# Nanobody recognition of a winged helix-turn-helix surface

This site asks a binder to cover nonpolar surface that is closely interspersed with charges. It lies mostly on helices of a winged helix-turn-helix domain-containing protein from Prevotellaceae, where phenylalanine, isoleucine and alanines sit among glutamates and lysines. Burying the first group risks stripping water from the second, a cost that polar partners can offset.

All structures and binding effects described here are computed predictions, not experimental observations.

Target sequence: MTLEEKAGTLAGKVWEFLNAAGAANEKEIMKGIKVRRSTEFYLAIGWLLREGKLNIAGKDDNLTFSLK

Starting nanobody: EVQLVESGGGLVQAGGSLRLFCAASGFTFSDALMAWLRQAPGKRREWVAYIMDDGYTKYADSVRDRFTISRDNAKNTVSLQMNSLKPEDTAIYFCAALTLTPGSGPDDYYAKVHWGQGTQVTVSS

A model of the two together, with the target as the first chain:
């Protein structure tokens, strides 16, 4: 699996989580989709941001993510 | 085949209580995140609450302190206790499940949300 394919798959998981769970922080999302590494989480976030699919609220290390 | 069947909806006066149930089958219930969402006439579907496989819960601000989500892994059910109901709580309430299934590679999980048909809750003034 290429890195691009992995990033897209991870983005799909984050999207599905937020579709069911509304708004959540990094820890909650990673727990819900069973991703261990924050680097993988942020690959997915970058993908979704590029697609214009996220609202992000909060400050610094207290970010809350939701779907537009 | 995944199935989610909601029950417990009905008519209730403002200030009253209802308890919704969702019976689940066709997936490993104990591993799934379970959620309740609702859709009022003419509005977008909104998230109400979720409960993770380990029991962690979170609520929308509009229902916090009035609603309680719980799960019974032995019976494959999730429930929503709704207290102090208001007319603005009137909606079709949907049960949802976020399932993760292993794929073919390392770190490879397949995520999907499954939906019930919904149960009507009507709160009269």
């Amino acid at each position: 699996m290429t890195l691009e394919e992995k990033a897209g798959t991870l983005a799909g998981k984050v999207w599905e989580f937020l579709n069911a769970a509304g708004a959540a922080n990094e820890k909650e999302i990673m727990k819900g989709i069973k991703v261990r590494r924050s680097t993988e989480f942020y690959l997915a976030i970058g993908w979704l941001l590029r697609e214009g699919k996220l609202n992000i609220a909060g400050k610094d290390d207290n970010l809350t993510f939701s779907l537009k | 085949e995944v199935q989610l069947v909601e029950s417990g909806g009905g008519l209730v006066q403002a200030g009253g209580s209802l308890r919704l149930f969702c019976a689940a089958s066709g997936f490993t219930f104990s591993d799934a995140l379970m959620a309740w969402l609702r859709q009022a006439p003419g509005k977008r579907r909104e998230w109400v609450a979720y409960i993770m496989d380990d029991g962690y819960t979170k609520y929308a601000d509009s229902v916090r302190d009035r609603f309680t989500i719980s799960r019974d892994n032995a019976k494959n059910t999730v429930s929503l206790q709704m207290n102090s109901l208001k007319p603005e709580d009137t909606a079709i309430y949907f049960c949802a499940a976020l399932t993760l299934t292993p794929g073919s590679g390392p770190d490879d999980y397949y995520a999907k949300v499954h939906w019930g048909q919904g149960t009507q809750v009507t709160v009269s003034s």

Residues are numbered sequentially along each chain, without an antibody numbering scheme. Initially, the binder's CDR1 touches target F17, its CDR2 meets target E28, K31 and K34, and its CDR3 runs along the target helix from K13 to A20, also reaching I33 and K34. Each trial modifies the reference, meaning the best design so far, and is compared with it.

## CDR3 beside the E16 helix

Trial 1 substitutes V to T at position 113, and the predicted effect is positive. Valine rests against target E16 and A20. Threonine keeps the A20 contact, adds N19 and hydrogen bonds with the side chain and backbone of E16, partly through its own backbone. Binder W115 also reaches target N19. A hydroxyl on a side chain of similar size plausibly suits this polar edge, and T113 is carried forward.

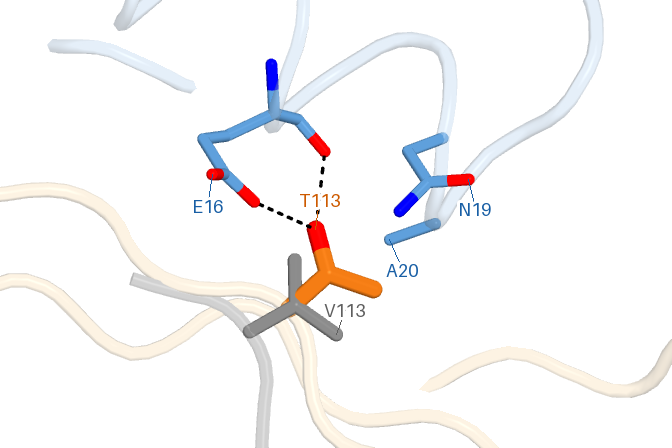
V to T at position 113, with the old side chain in gray, the new one in orange and target E16, N19 and A20 in blue. In every panel, a dashed line is a polar contact in that particular model; the text follows the consensus of the predictions, so the two can differ.

In trial 2, Y to N at position 110 leaves predicted binding about the same. Neither side chain makes lasting contact with the target, which probably explains the indifference. The reference keeps Y110.

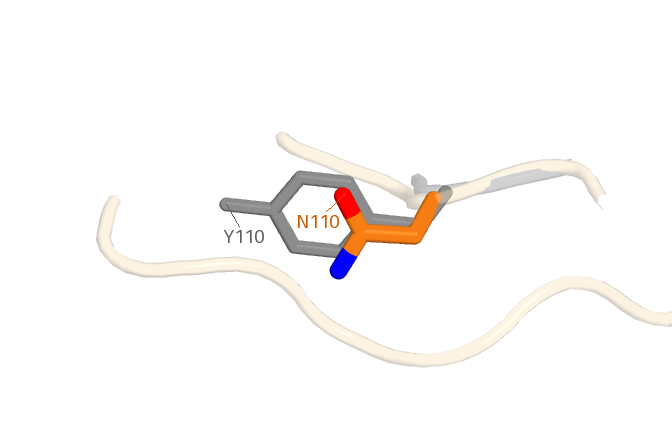
Y to N at position 110, with no target residue near enough to draw.

## CDR2 at E28 and the surface around F17

Trial 3 combines K to R at position 58 with A to H at position 111, and the variant is predicted to bind much more weakly. In the reference, K58 forms a salt bridge with target E28, while A111 lies against target K13 and E16. The variant cannot be placed reliably on the target. Both replacements are bulkier, but neither can be blamed individually, and both are dropped.

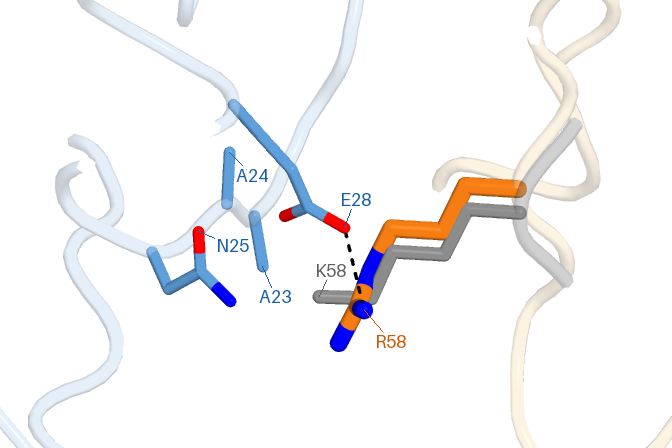
K to R at position 58, near target A23, A24, N25 and E28.

With M to Y at position 52, trial 4 is predicted to bind more tightly. Methionine touches target F17, E28, K31 and G32. Tyrosine keeps all but F17 and hydrogen bonds to the E28 backbone. Nearby, binder Y50 gains a hydrogen bond to the backbone of target A23, while binder Y56 loses its hold on target E28. A flat, rigid ring may fit this helix face better than a flexible chain. Y52 joins the reference.

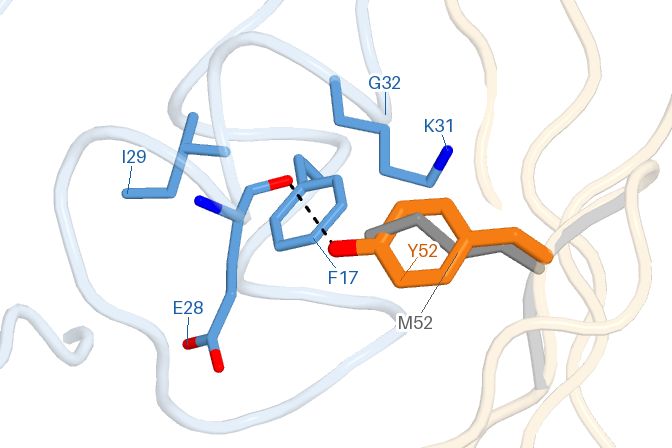
M to Y at position 52, with target F17, E28, K31 and G32.

Trial 5 makes A to M at position 111 in CDR3, with a strongly negative predicted effect. Methionine retains alanine's contacts with target K13 and E16 and extends to F17 and I33. Across the interface, however, binder Y50 loses its hydrogen bonds to target A23 and E28, and binder W47 leaves A23. The longer side chain may shift the whole binder, gaining local packing at a greater cost elsewhere. The reference is unchanged.

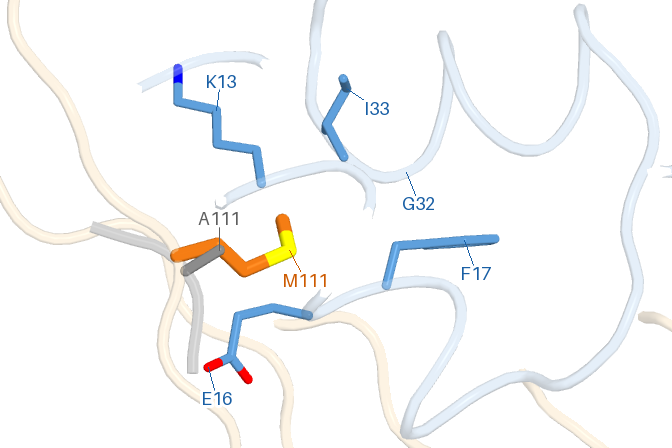
A to M at position 111, among target K13, E16, F17 and I33.

For trial 6, A to K at position 35 in CDR1, predicted binding is much weaker. Alanine only grazes target A20, and the lysine variant has no dependable bound arrangement. There is probably too little room or water here for a long, charged side chain, and A35 stays.

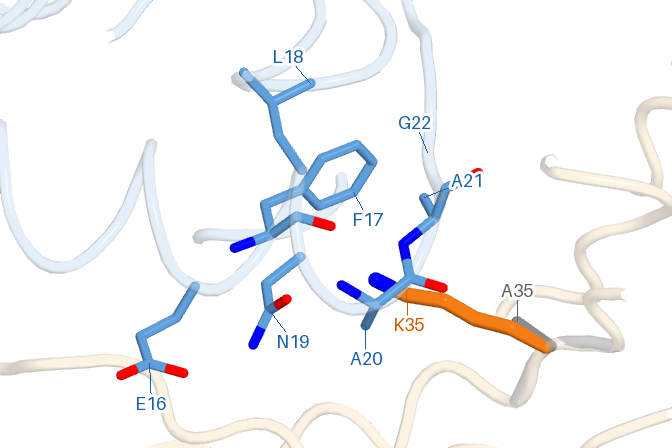
A to K at position 35, overlaid on the reference pose near target F17, A20 and A21.

The predicted effect of trial 7, L to W at position 98 in CDR3, is strongly negative. Leucine sits against target E16 and F17, whereas the tryptophan variant yields no trustworthy contacts. Crowding by the large indole is a reasonable guess. L98 is retained.

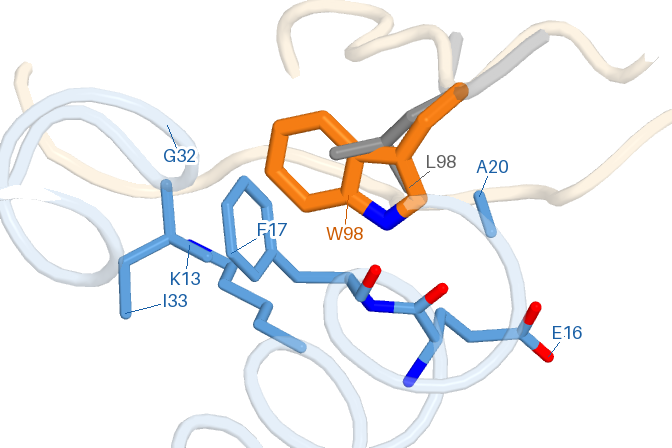
L to W at position 98, with target K13, E16, F17 and A20.

Trial 8 substitutes Y to L at position 52 and is predicted to bind far more weakly. Leucine keeps only the contact with target K31, giving up G32 and both the packing and the hydrogen bond at E28. Binder Y56 returns to target E28, but binder Y50 loses its bond to target A23. Hydrophobicity alone seems insufficient here without the reach and flat face of a ring, so Y52 stays.

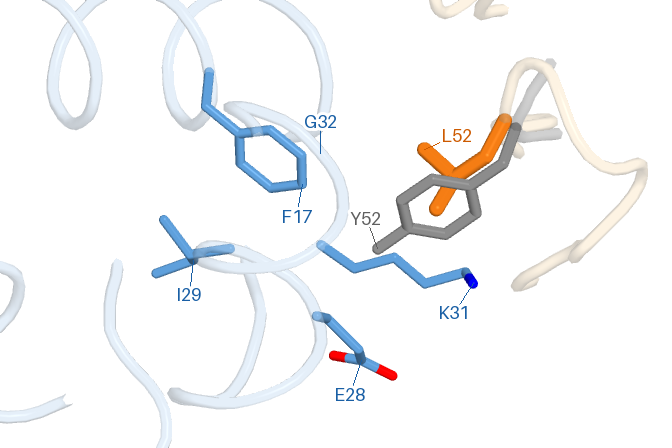
Y to L at position 52, facing target F17, E28, K31 and G32.

Trial 9 pairs Y to W at position 52 with D to W at position 54, and the predicted effect is strongly negative. The pair removes the tyrosine that bonds to the backbone of target E28 and the aspartate that pairs with target K31. No credible complex emerges, so excess bulk and lost charge pairing both remain possible causes. Neither substitution is kept.

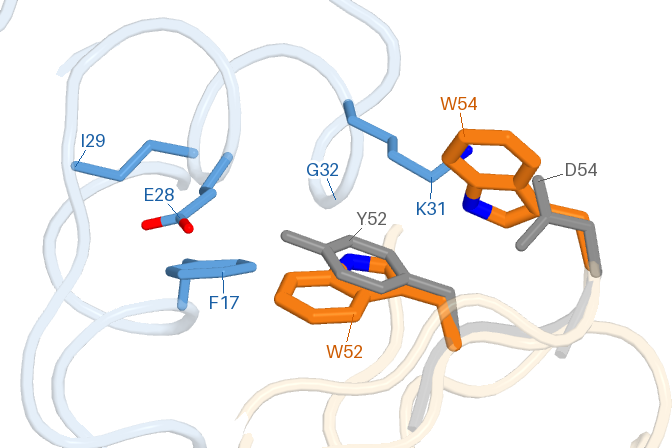
Y to W at position 52 and D to W at position 54, overlaid on the reference pose by target E28, K31 and G32.

## The glutamates E16 and E28

In trial 10, L to Q at position 98 and T to Y at position 113 give much weaker predicted binding. In the reference, L98 covers target E16 and F17, and T113 hydrogen bonds to E16. The variant's placement is uncertain. An amide may be too polar beside target F17, or a ring too large beside E16, and the pair is discarded.

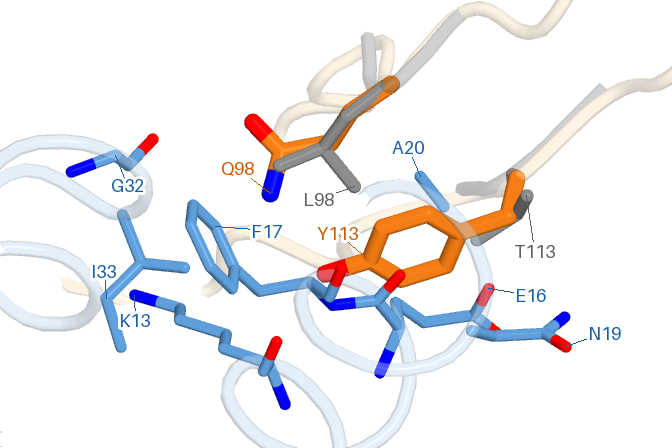
L to Q at position 98 and T to Y at position 113, overlaid on the reference pose with target E16, F17, N19 and A20.

Trial 11, K to D at position 58, has a large negative predicted effect. The lysine that pairs with target E28 gives way to a shorter side chain with the same charge as the glutamate. Repulsion is the likely explanation, although there is no reliable structure to confirm it. K58 remains.

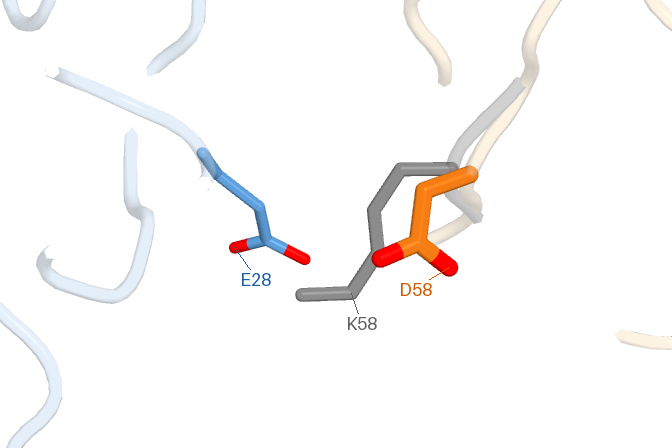
K to D at position 58, overlaid on the reference pose beside target E28.

Trial 12 makes T to V at position 113, and the result is predicted to bind much more weakly. Valine lacks the hydroxyl for bonding to target E16, and the binder no longer settles convincingly on the site. The direction agrees with trial 1, though the contacts do not explain the severity, since the starting design also has valine. T113 stays.

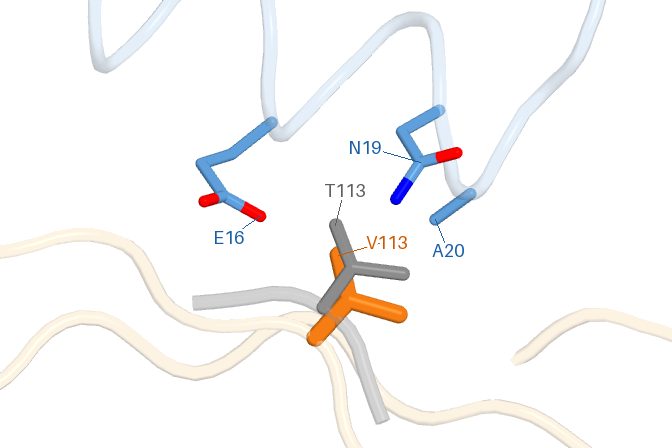
T to V at position 113, next to target E16, N19 and A20.

## CDR3 and the segment from K31 to K34

The substitution in trial 13 is L to Y at position 100, and its predicted effect is positive. Both residues lie against target K34, but tyrosine also hydrogen bonds to the backbone of target G32. Backbone carbonyls near a helix end often lack partners, which may make this bond valuable. The gain comes despite binder D53 losing its salt bridge to target K34, and binder Y52 and A111 leaving target G32 and K13, respectively. Y100 is carried forward.

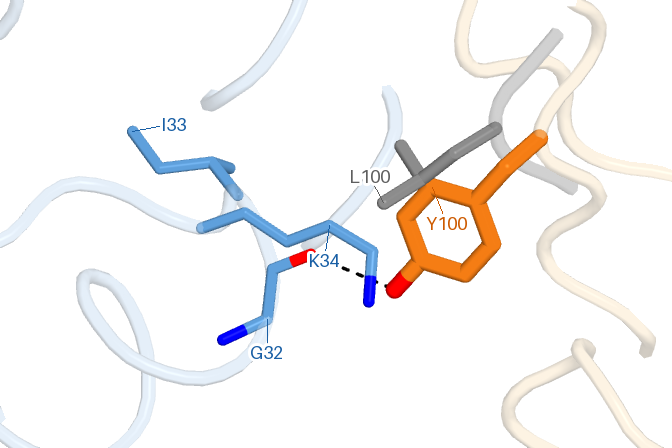
L to Y at position 100, with target G32, I33 and K34.

Trial 14 repeats Y to N at position 110 on this reference, and the predicted effect is neutral. Again neither residue engages the target steadily, and Y110 is left in place.

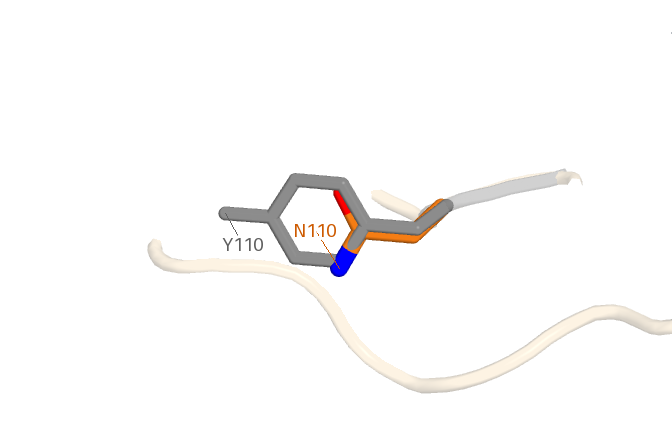
Y to N at position 110, with no target residue within drawing range.

Trial 15 joins Y to Q at position 52 with Y to Q at position 109 and is predicted to bind far more weakly. Binder Q52 still touches target K31 but loses F17 and the bond to the E28 backbone. Binder Y109 lies against target K13 and K34 and bonds to the I33 backbone, whereas Q109 merely brushes target T9 and K13. Glutamine apparently cannot replace the ring at one or both positions, and neither substitution is adopted.

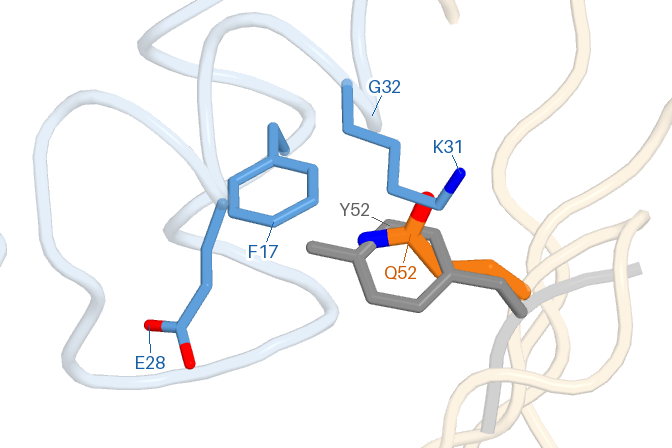
Y to Q at position 52, near target F17, E28, K31 and G32.

For Y to A at position 100, in trial 16, the predicted effect is strongly negative. Alanine reaches neither the backbone of target G32 nor K34. The salt bridge from binder D53 to target K34 returns without rescuing the design, suggesting that the tyrosine's contacts are worth more. The reference keeps Y100.

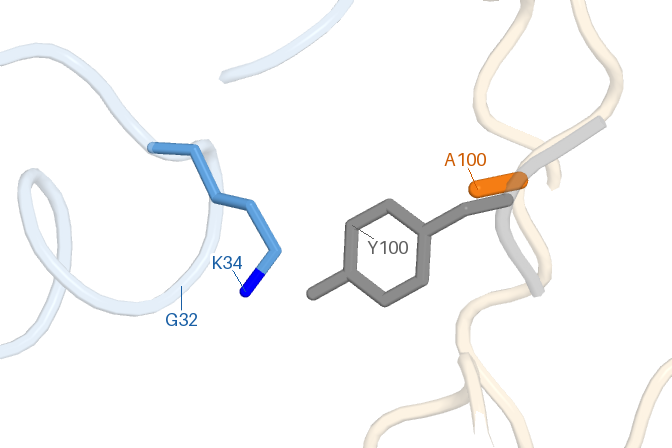
Y to A at position 100, beside target G32 and K34.

## Across both helices, from K13 to I33

Trial 17 combines D to P at position 54 with A to L at position 111, and predicted binding is much weaker. Proline forfeits the salt bridge to target K31 and may distort CDR2. Leucine reaches target K13, E16 and I33, where alanine only skims E16, but binder W47 and Y50 lose their contacts with target A23, as in trial 5. Either substitution could be responsible, and both are set aside.

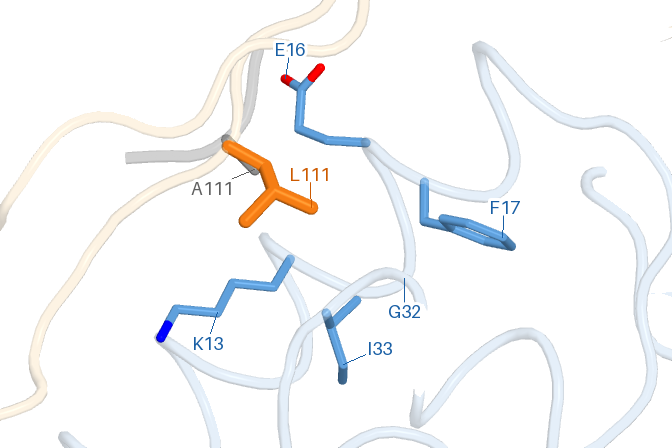
A to L at position 111, among target K13, E16, F17 and I33.

Trial 18 makes Y to H at position 109 and A to M at position 111, and the variant is predicted to bind more tightly. Histidine preserves tyrosine's contacts with target K13, K34 and the I33 backbone. Methionine spans target K13, E16, F17 and I33, binder D108 gains a salt bridge to target K13, and binder L98 reaches target A20. Both substitutions enter the reference.

Methionine touches the same residues in trial 5, yet here binder W47 and Y50 lose nothing. The smaller H109, the Y100 acquired in between, or both may help accommodate it.

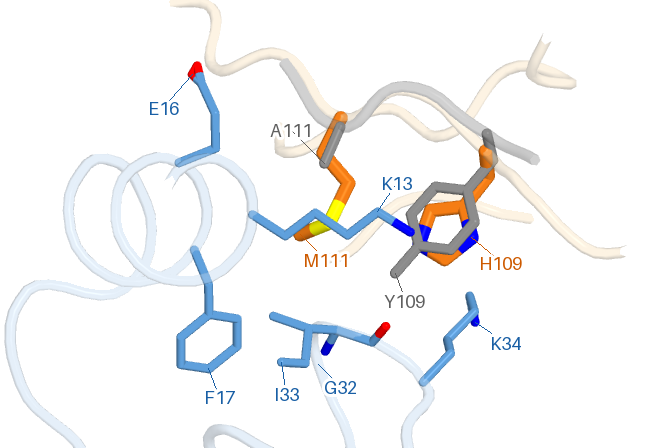
Y to H at position 109 and A to M at position 111, with target K13, E16, F17, I33 and K34.

In trial 19, L to F at position 33 and Y to F at position 52 have a positive predicted effect. Binder F33 extends leucine's coverage of target F17 to A20 and A21, while binder L98 leaves A20. Binder F52 gives up the backbone hydrogen bond but lies against target F17, E28 and K31. This suggests that the ring at 52 matters more than its hydroxyl, although the credit cannot be divided between the substitutions. Both are kept.

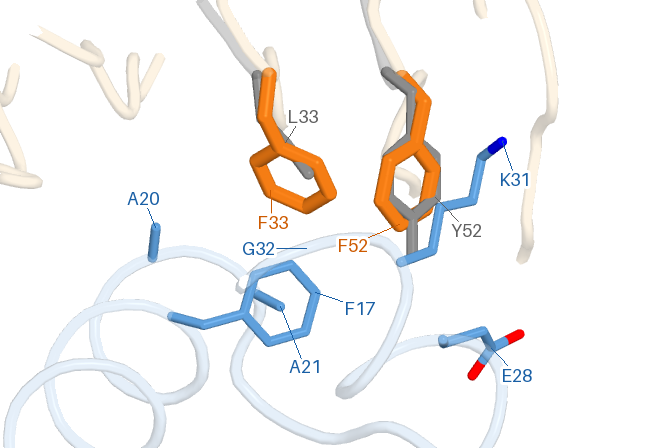
L to F at position 33 and Y to F at position 52, with target F17, A20, A21, E28 and K31.

## The interface as a whole

The design from trial 19 is the best overall and is predicted to bind much more tightly than the start. It carries F33, F52, Y100, H109, M111 and T113, and its interface is modelled with confidence.

Final sequence: EVQLVESGGGLVQAGGSLRLFCAASGFTFSDAFMAWLRQAPGKRREWVAYIFDDGYTKYADSVRDRFTISRDNAKNTVSLQMNSLKPEDTAIYFCAALTYTPGSGPDDHYMKTHWGQGTQVTVSS

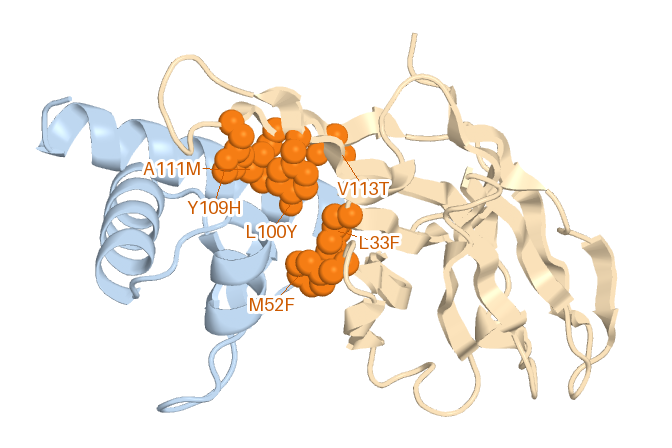
The final complex, with the target in pale blue, the binder in pale orange and side chains that differ from the start as orange spheres.

The predictions favor a nonpolar cover over target F17, made of phenyl rings at binder positions 33 and 52 and leucine at 98. Methionine at 111 extends that cover, but is favored only in the designs that also carry Y100 and H109.

Around this center, they favor a small hydroxyl side chain at binder position 113 for target E16, and hydrogen-bonding rings at 100 and 109 for the backbone of target G32 and I33. Binder K58, supported by Y50 and Y56, meets target E28, while binder D54 and D108 pair with target K31 and K13. Position 110 appears to contribute little.

The predictions argue against an acid at binder position 58, lysine at 35, tryptophan at 98, leucine at 52, alanine at 100 and valine at 113. They favor added bulk only where it leaves the binder's hold on the target loop at A23 intact.